The target is a DUF2750 domain-containing protein from Streptomyces.

Target sequence: MPETQRNIASFSSAPNGWRVAIADTRDKELIIAPIVGWACLTSDAPYAHMGDGDLDPLVLWNNLNDPFVSLLSQTLDDWGSGSDKGRHHVHEILPPEHEPSQVPEGWSVRT

Starting minibinder: RRRRRRRRVVIYVIPRNADESEEDRREVVSLVARRAAEELGRRRIKQIFVVETNGYLVIIIQFR

Computed backbone of the complex, before any changes:
């Protein structure tokens, strides 16, 4: 399904193997998802982390029946509404062939 | 102006068949690019990025 991202000013693809690990504090799970690229957002983006030179990962999220690509910052903002406020946060940006570090005791890892 | 400031990036995520040839991939990318351009009022494509990961072909089209 096509997705339109009007807040992206520039984009570069990521080398294979970069991923983000997202902590799901309700389910006690690290969600590992591939980073497809790095986006520089327009200054009017409502989801942008507005630090100088900050890049926002463009992430392939995969529910087995419905994969989609979206900006990490936008996705976390969307996921954090209502009763899910604070549920998800970035645990780690993983270079190729690295494993997640400091995984909390009792947590599972989902790819 | 508003048109000058609106940057459009369109993203397609397509399952990859392991048996597809490089030629088939190029045809899919070309088809997707044409359709995206038509849907956006025939805006000119600045760049196309193709990323293969996790069994998917991710096609990222940046318009001028």
């Amino acid at each position: 399904m096509p997705e339109t991202q009007r807040n992206i000013a520039s984009f570069s693809s990521a080398p294979n193997g970069w991923r983000v690990a997202i902590a799901d504090t309700r389910d006690k799970e690290l969600i590992i998802a591939p980073i497809v690229g790095w986006a520089c957002l327009t200054s009017d983006a409502p989801y942008a982390h507005m630090g100088d030179g900050d890049l926002d990962p463009l992430v392939l999220w995969n529910n087995l029946n419905d994969p989609f690509v979206s900006l990490l910052s936008q996705t976390l903002d969307d996921w954090g509404s209502g009763s899910d406020k604070g549920r998800h946060h970035v645990h780690e940006i993983l270079p190729p062939e690295h494993e997640p570090s400091q995984v909390p005791e009792g947590w599972s890892v989902r790819t | 102006r508003r048109r000058r400031r609106r940057r459009r990036v369109v993203i397609y995520v397509i399952p990859r068949n392991a048996d597809e040839s490089e030629e088939d991939r190029r045809e899919v990318v070309s088809l997707v690019a044409r359709r995206a351009a038509e849907e956006l009022g025939r805006r000119r494509i600045k760049q196309i990025f193709v990323v293969e990961t996790n069994g998917y072909l991710v096609i990222i089209i940046q318009f001028r």

Every structure and binding outcome here is a computed prediction, and none has been measured.

## Round 1

What happens when the binder has lysine in place of Arg7 and histidine in place of Tyr12?

Prediction: The pair is predicted to be damaging. Binder Arg7 only grazes the target, while strand residue Tyr12 packs against target Pro2. Histidine may cover that proline less well, but the variant cannot be placed reliably, so this is uncertain. The starting design remains the parent sequence.

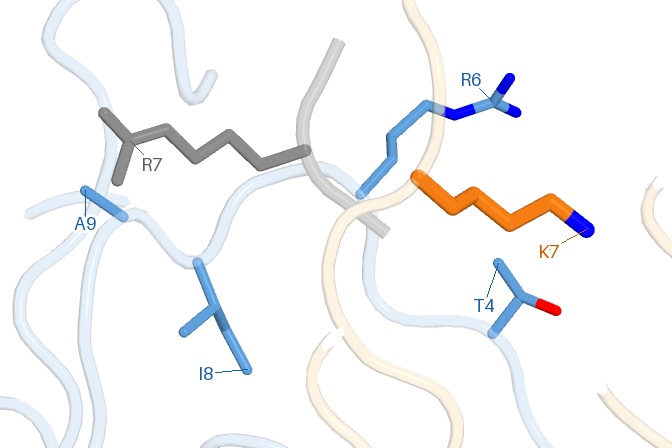
Lysine in place of binder Arg7 near target Arg6 and Ile8, with the old side chain gray, the new one orange and target residues blue. Throughout, dashed lines are the polar contacts of just the one model drawn; the text counts only contacts that most of the models share.

## Round 2

How does the binder fare with phenylalanine in place of Arg7, leucine in place of Val13 and proline in place of Glu52?

Prediction: These mutations are expected to be damaging and are dropped. No dependable binding arrangement emerges. Binder Val13 ordinarily rests on target Pro67, Phe68 and Val69, where leucine might crowd, and proline could disrupt the strand at position 52.

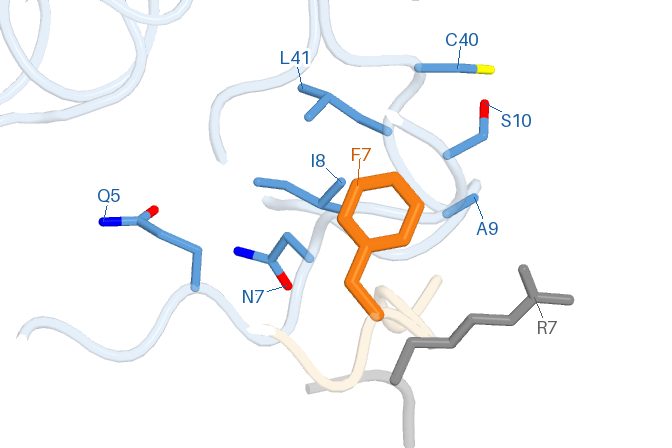
Phenylalanine in place of binder Arg7 near target Gln5, Asn7 and Ile8.

## Round 3

What follows from serine in place of binder Arg7, alanine in place of both Val9 and Ile60, and phenylalanine in place of Tyr12?

Prediction: The set is predicted to be severely damaging, so the parent sequence stands. Binder strand residues Val9 and Ile60 pack on target Ile8 and Phe11, respectively. Alanines would remove much of that hydrophobic surface, a plausible reason why the variant finds no clear placement.

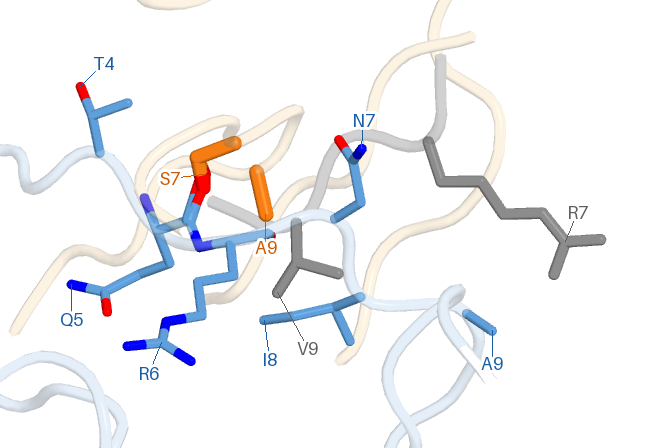
Alanine in place of binder Val9 and serine in place of Arg7, near target Gln5, Arg6 and Ile8.

## Round 4

What is the effect of glycine in place of binder Arg7, asparagine in place of Arg8 and leucine in place of Arg64?

Prediction: Together they are predicted to be advantageous, giving a new parent sequence. None of the new loop residues holds a steady target contact, but removing binder Arg8 may relieve repulsion from target Arg6. The binder shifts, losing backbone hydrogen bonds to target Glu3 and Gln5. Its Gln47 now reaches target Phe11, and its Phe49 reaches target Ser12 and Ser13.

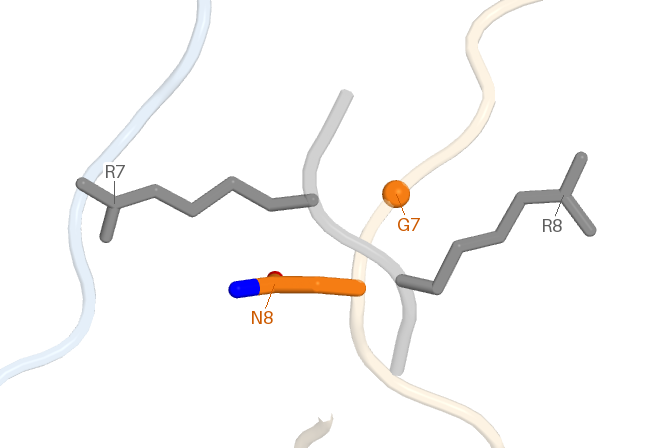
Glycine in place of binder Arg7 and asparagine in place of Arg8, with no target residue near enough to draw.

## Round 5

Suppose the binder takes isoleucine in place of Arg6, glutamate in place of Phe49, leucine in place of Ile60 and arginine in place of Gln62. What results?

Prediction: The combination is modelled as advantageous and is carried forward. Unlike the arginine, binder Ile6 packs on hydrophobic target Ile8 and Leu71. Binder Glu49 adds a hydrogen bond to target Ser13 and, like Leu60 and Arg62, lies against target Phe11. The binder shifts again, and its Gln47 bonds to that phenylalanine's backbone. No single mutation can be credited.

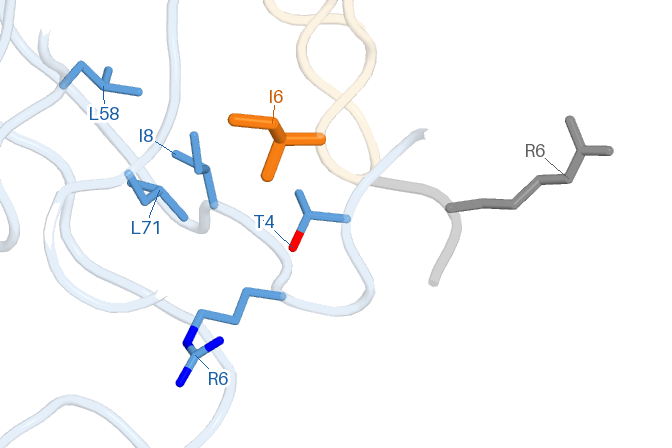
Isoleucine in place of binder Arg6 near target Ile8 and Leu71.

## Round 6

What about valine in place of both binder Ile6 and Asn54, isoleucine in place of Thr53 and leucine in place of Tyr56?

Prediction: This set is predicted to be damaging and is discarded. Binder positions 6, 53 and 56 keep their partners, while loop position 54 loses its packing on target Pro34. The smaller side chains at 6 and 56 may also bury less surface.

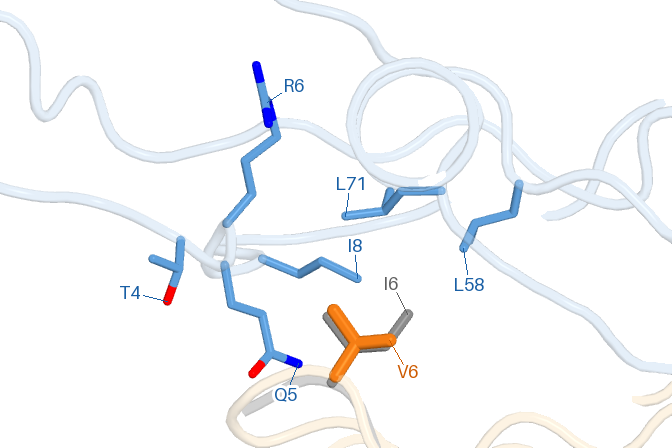
Valine in place of binder Ile6 near target Ile8 and Leu71.

## Round 7

How does the binder respond to valine in place of Arg25 and aspartate in place of Thr53?

Prediction: The pair is expected to be advantageous and joins the parent sequence. Binder Asp53, on a strand, keeps the threonine's packing on target Pro34 and adds a salt bridge to target Arg19. That charge pairing is the likelier explanation, since helical position 25 has no steady target contact before or after, though neither mutation is tested alone.

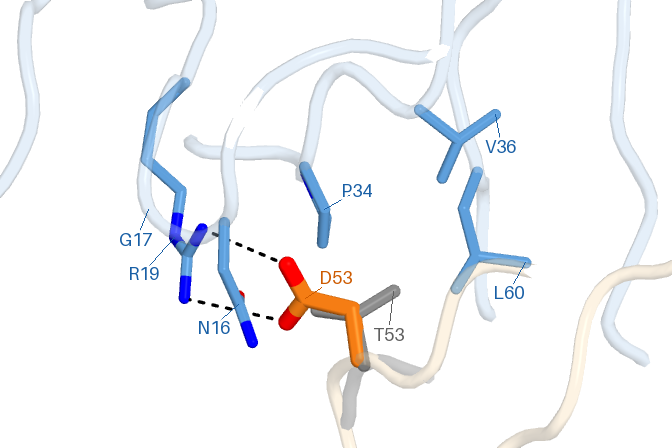
Aspartate in place of binder Thr53 near target Arg19 and Pro34.

## Round 8

What comes of threonine in place of binder Arg2 and arginine in place of Val10?

Prediction: They are predicted to be severely damaging and are not kept. Neither strand position touches the target steadily in either form, so the cause is unclear. Binder Tyr56 and Val58 lose their packing on target Leu60, perhaps because a long, charged residue at 10 disturbs the binder's fold.

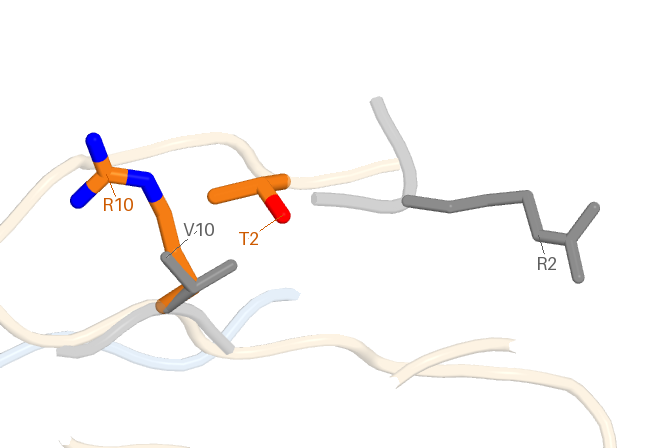
Threonine in place of binder Arg2 and arginine in place of Val10, with no target residue within drawing range.

## Round 9

What if the binder carries glutamate in place of Gly7 and tryptophan in place of Arg62?

Prediction: The model finds this severely damaging, leaving the parent sequence unchanged. Binder Glu7 gains contacts with target Gln5 and Arg6, and Trp62 still meets target Phe11. However, the binder shifts, and its Val9 and Gln47 come away from Phe11, which may outweigh the gains.

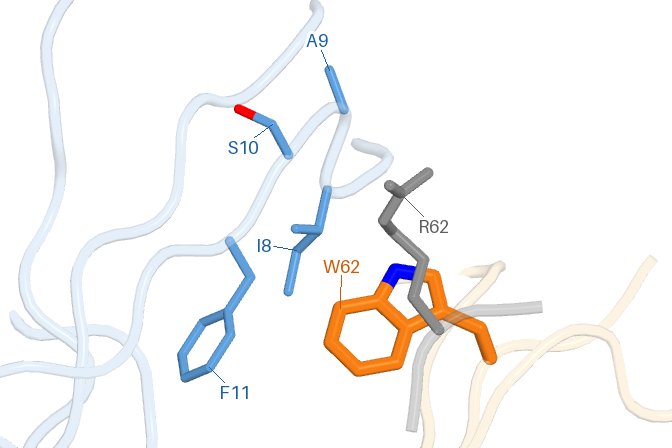
Tryptophan in place of binder Arg62 near target Ala9, Ser10 and Phe11.

## Round 10

How do leucine in place of binder Asn8, tyrosine in place of Val13, phenylalanine in place of Glu49 and histidine in place of Asn54 play out?

Prediction: They are predicted to be highly damaging and are set aside. The complex cannot be modelled with confidence. Tyrosine may be too large for binder Val13's spot against target Leu60, Pro67 and Phe68, and phenylalanine cannot make Glu49's side-chain hydrogen bond to target Ser13.

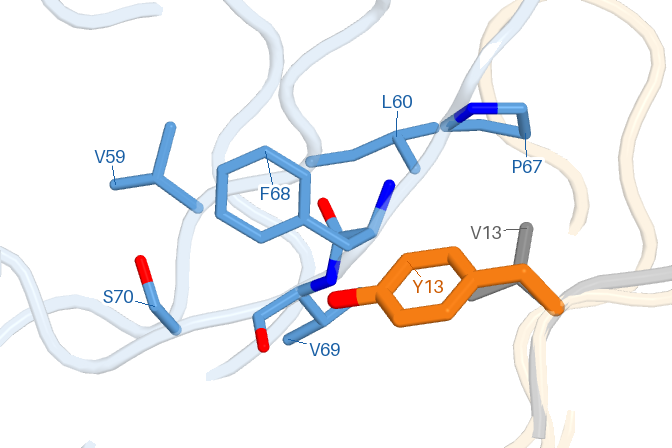
Tyrosine in place of binder Val13 near target Leu60, Pro67 and Phe68.

## Round 11

What happens with arginine in place of binder Gly7, glutamate in place of Arg35, phenylalanine in place of Glu49 and isoleucine in place of Leu60?

Prediction: A severely damaging effect is predicted, and the parent sequence stays. No reliable placement is found. The mutations at 7, 49 and 60 restore starting residues, and the latter pair alters the packing around target Phe11. Binder helix residue Arg35 has no steady target contact to lose.

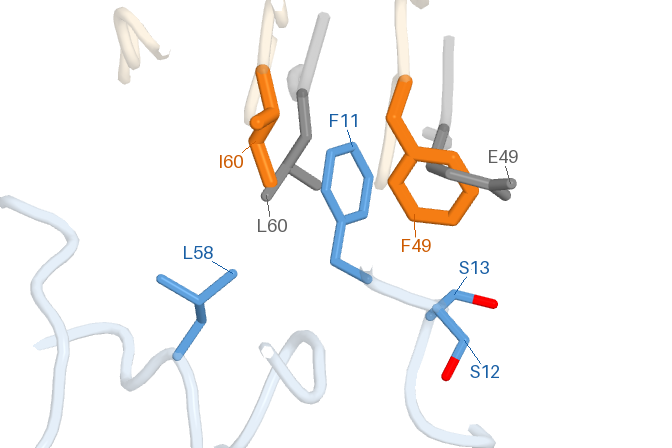
Phenylalanine in place of binder Glu49 and isoleucine in place of Leu60, near target Phe11 and Ser13.

## Round 12

What do serine in place of binder Ile6, phenylalanine in place of Asn8 and isoleucine in place of Leu60 do?

Prediction: The trio is expected to be highly damaging and is dropped. Small, polar serine is probably a poor partner for target Ile8 and Leu71, which binder Ile6 covers. With the variant's position unresolved, the other mutations may matter as much.

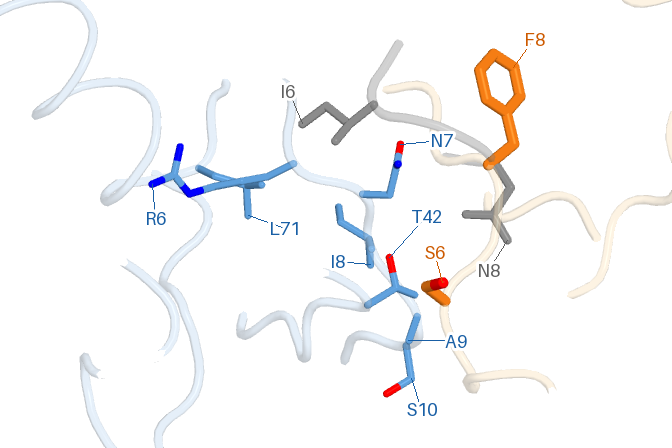
Serine in place of binder Ile6 and phenylalanine in place of Asn8, near target Ile8 and Leu71.

## Round 13

What is the outcome with tyrosine in place of both binder Val9 and Glu52?

Prediction: This is predicted to be severely damaging, and neither is kept. Binder Val9 packs on target Ile8 and Phe11, while Glu52 makes a backbone hydrogen bond to target Asn16. A large ring may not fit at position 9, although no trustworthy complex is available to show it.

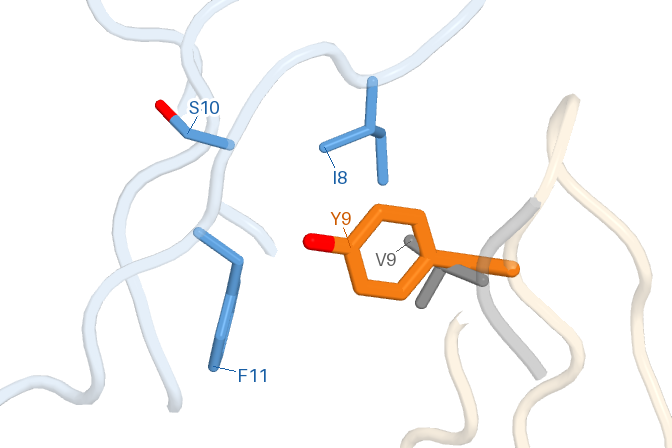
Tyrosine in place of binder Val9 near target Ile8 and Phe11.

## Round 14

How about asparagine in place of binder Val9, serine in place of Glu52, leucine in place of Asn54 and proline in place of Arg62?

Prediction: The set is modelled as highly damaging and is discarded. Again the binder has no clear placement. Asparagine would put a polar group against target Ile8 and Phe11, and proline could distort the binder strand where Arg62 meets Phe11.

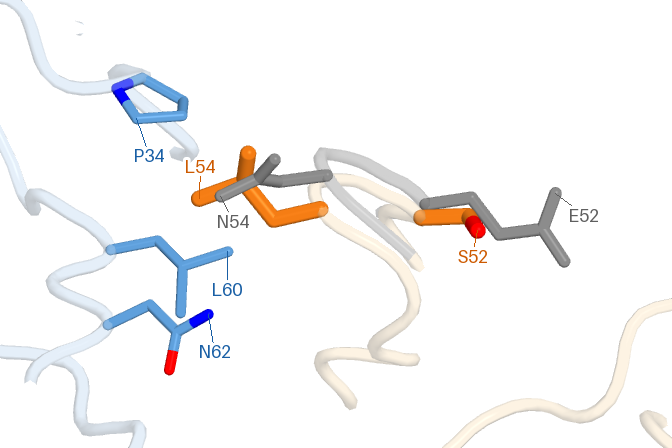
Leucine in place of binder Asn54 and serine in place of Glu52, near target Pro34, Leu60 and Asn62.

## Round 15

What follows from glutamine in place of binder Glu49, serine in place of Val58, methionine in place of Leu60 and tryptophan in place of Arg62?

Prediction: These are predicted to be severely damaging, so the parent sequence holds. Binder Gln49 preserves the glutamate's contacts, and Met60 and Trp62 add packing. But Ser58 keeps only target Val36, giving up target Leu60 and Val69. As in round 9, binder Gln47 leaves target Phe11, suggesting that Trp62 may displace it.

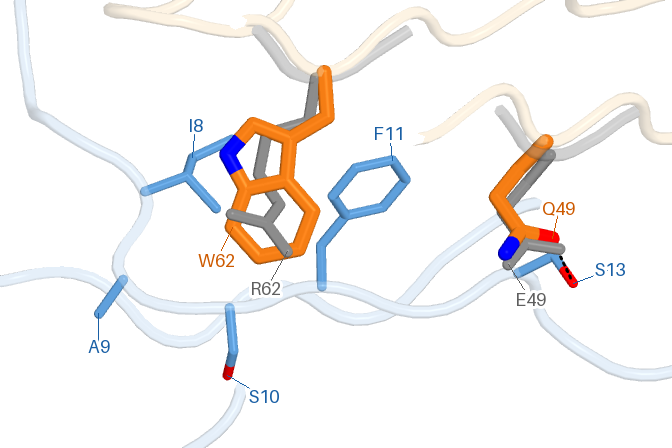
Tryptophan in place of binder Arg62 and glutamine in place of Glu49, near target Phe11 and Ser13.

## Round 16

How does the binder do with isoleucine in place of Arg4 and leucine in place of Tyr56?

Prediction: The pair is expected to be highly damaging and is not adopted. Binder Ile4 gains packing on target Phe68, and Leu56 retains the tyrosine's partners, target Leu60 and Pro67. The cost may lie elsewhere: binder Asp53 loses its salt bridge to target Arg19, and Val13 leaves target Leu60 and Phe68.

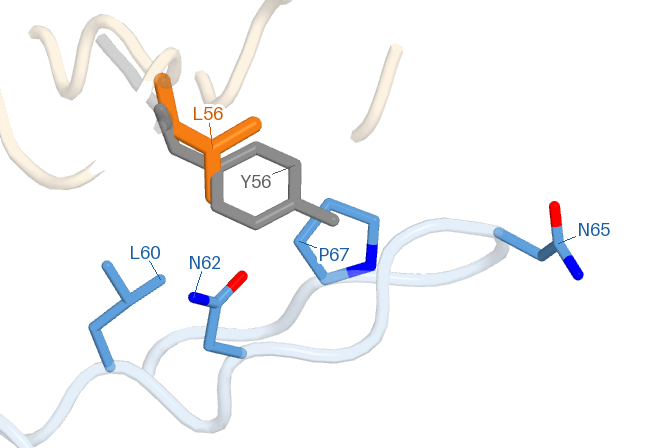
Leucine in place of binder Tyr56 near target Leu60 and Pro67.

## Round 17

What results from tyrosine in place of binder Ile6 and methionine in place of Leu40?

Prediction: The mutations are predicted to be advantageous and enter the parent sequence. Binder Tyr6 keeps the packing on target Ile8 and Leu71, extends it to target Arg6, and hydrogen-bonds to the backbones of Ile8 and Leu71. Its ring and hydroxyl probably explain the gain, as helical position 40 makes no steady target contact, but it is not tested separately. Binder Arg62 meanwhile leaves target Phe11.

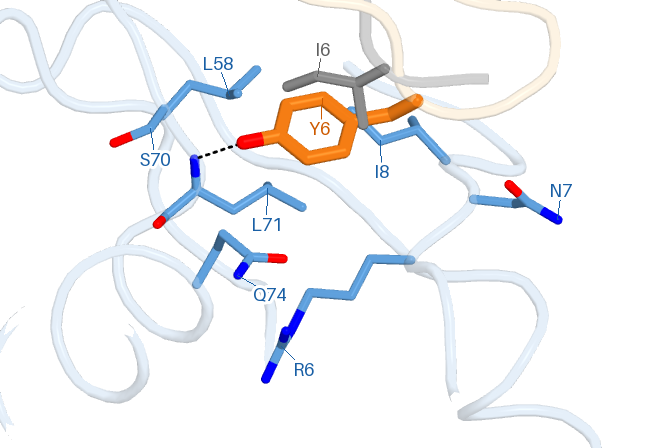
Tyrosine in place of binder Ile6 near target Arg6, Ile8 and Leu71.

## Round 18

What is the effect of arginine in place of binder Gly7 and glutamine in place of Asn54?

Prediction: They are predicted to be damaging and are dropped. Binder Gln54 gains packing on target Pro34, but position 7 loses its backbone hydrogen bond to target Asn7, and Tyr6 loses its bond to target Ile8. Glycine may allow a loop shape that supports both bonds.

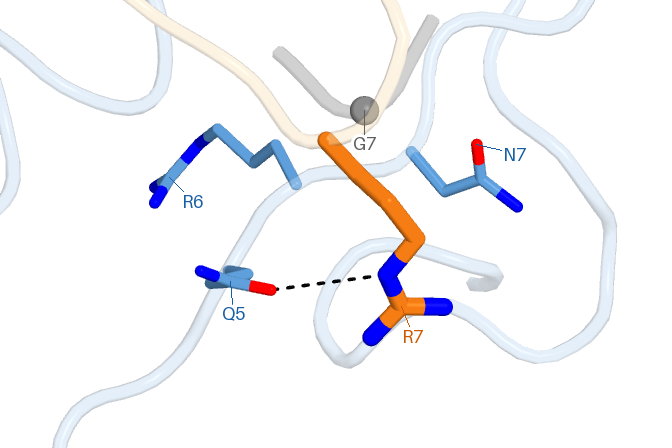
Arginine in place of binder Gly7 near target Gln5, Arg6 and Asn7.

## What this target wants

The best design comes from round 17 and combines the mutations of rounds 4, 5, 7 and 17. It is predicted to be far better than the start, with a confidently modelled interface.

Final sequence: RRRRRYGNVVIYVIPRNADESEEDVREVVSLVARRAAEEMGRRRIKQIEVVEDNGYLVILIRFL

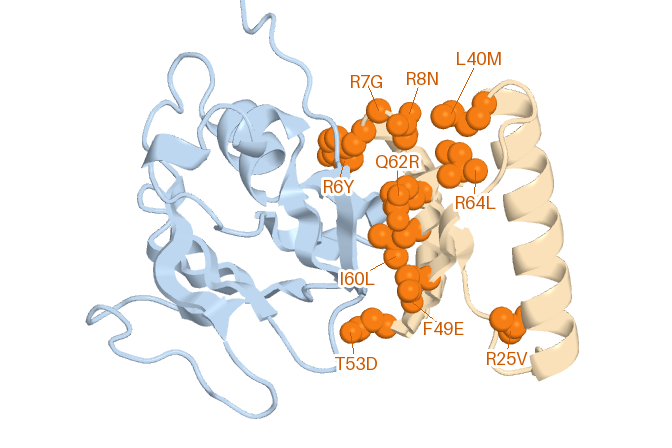
The final complex, with the target pale blue, the binder pale orange and side chains that differ from the start as orange spheres.

The predictions favor a binder sheet with compact hydrophobic side chains. Its Val9 and Leu60 meet target Phe11, while its Ile11, Val13, Val51 and Val58 cover a patch formed by target Val36, Leu58, Leu60, Phe68 and Val69. Binder Tyr56 rests on target Pro67.

Around this core, they favor tyrosine at binder position 6 against target Ile8 and Leu71, followed by flexible Gly7 and uncharged Asn8. Polar partners complete the interface: binder Gln47 for the target's Phe11 backbone, Glu49 for target Ser13, Asp53 for target Arg19 and Arg2 for target Asp66.

The predictions disfavor replacing binder Val9 or Val13, small polar residues at 6 or 58, arginine at 10, leucine at 56 and tryptophan at 62. Each appears only alongside other mutations, so these cautions are inferences.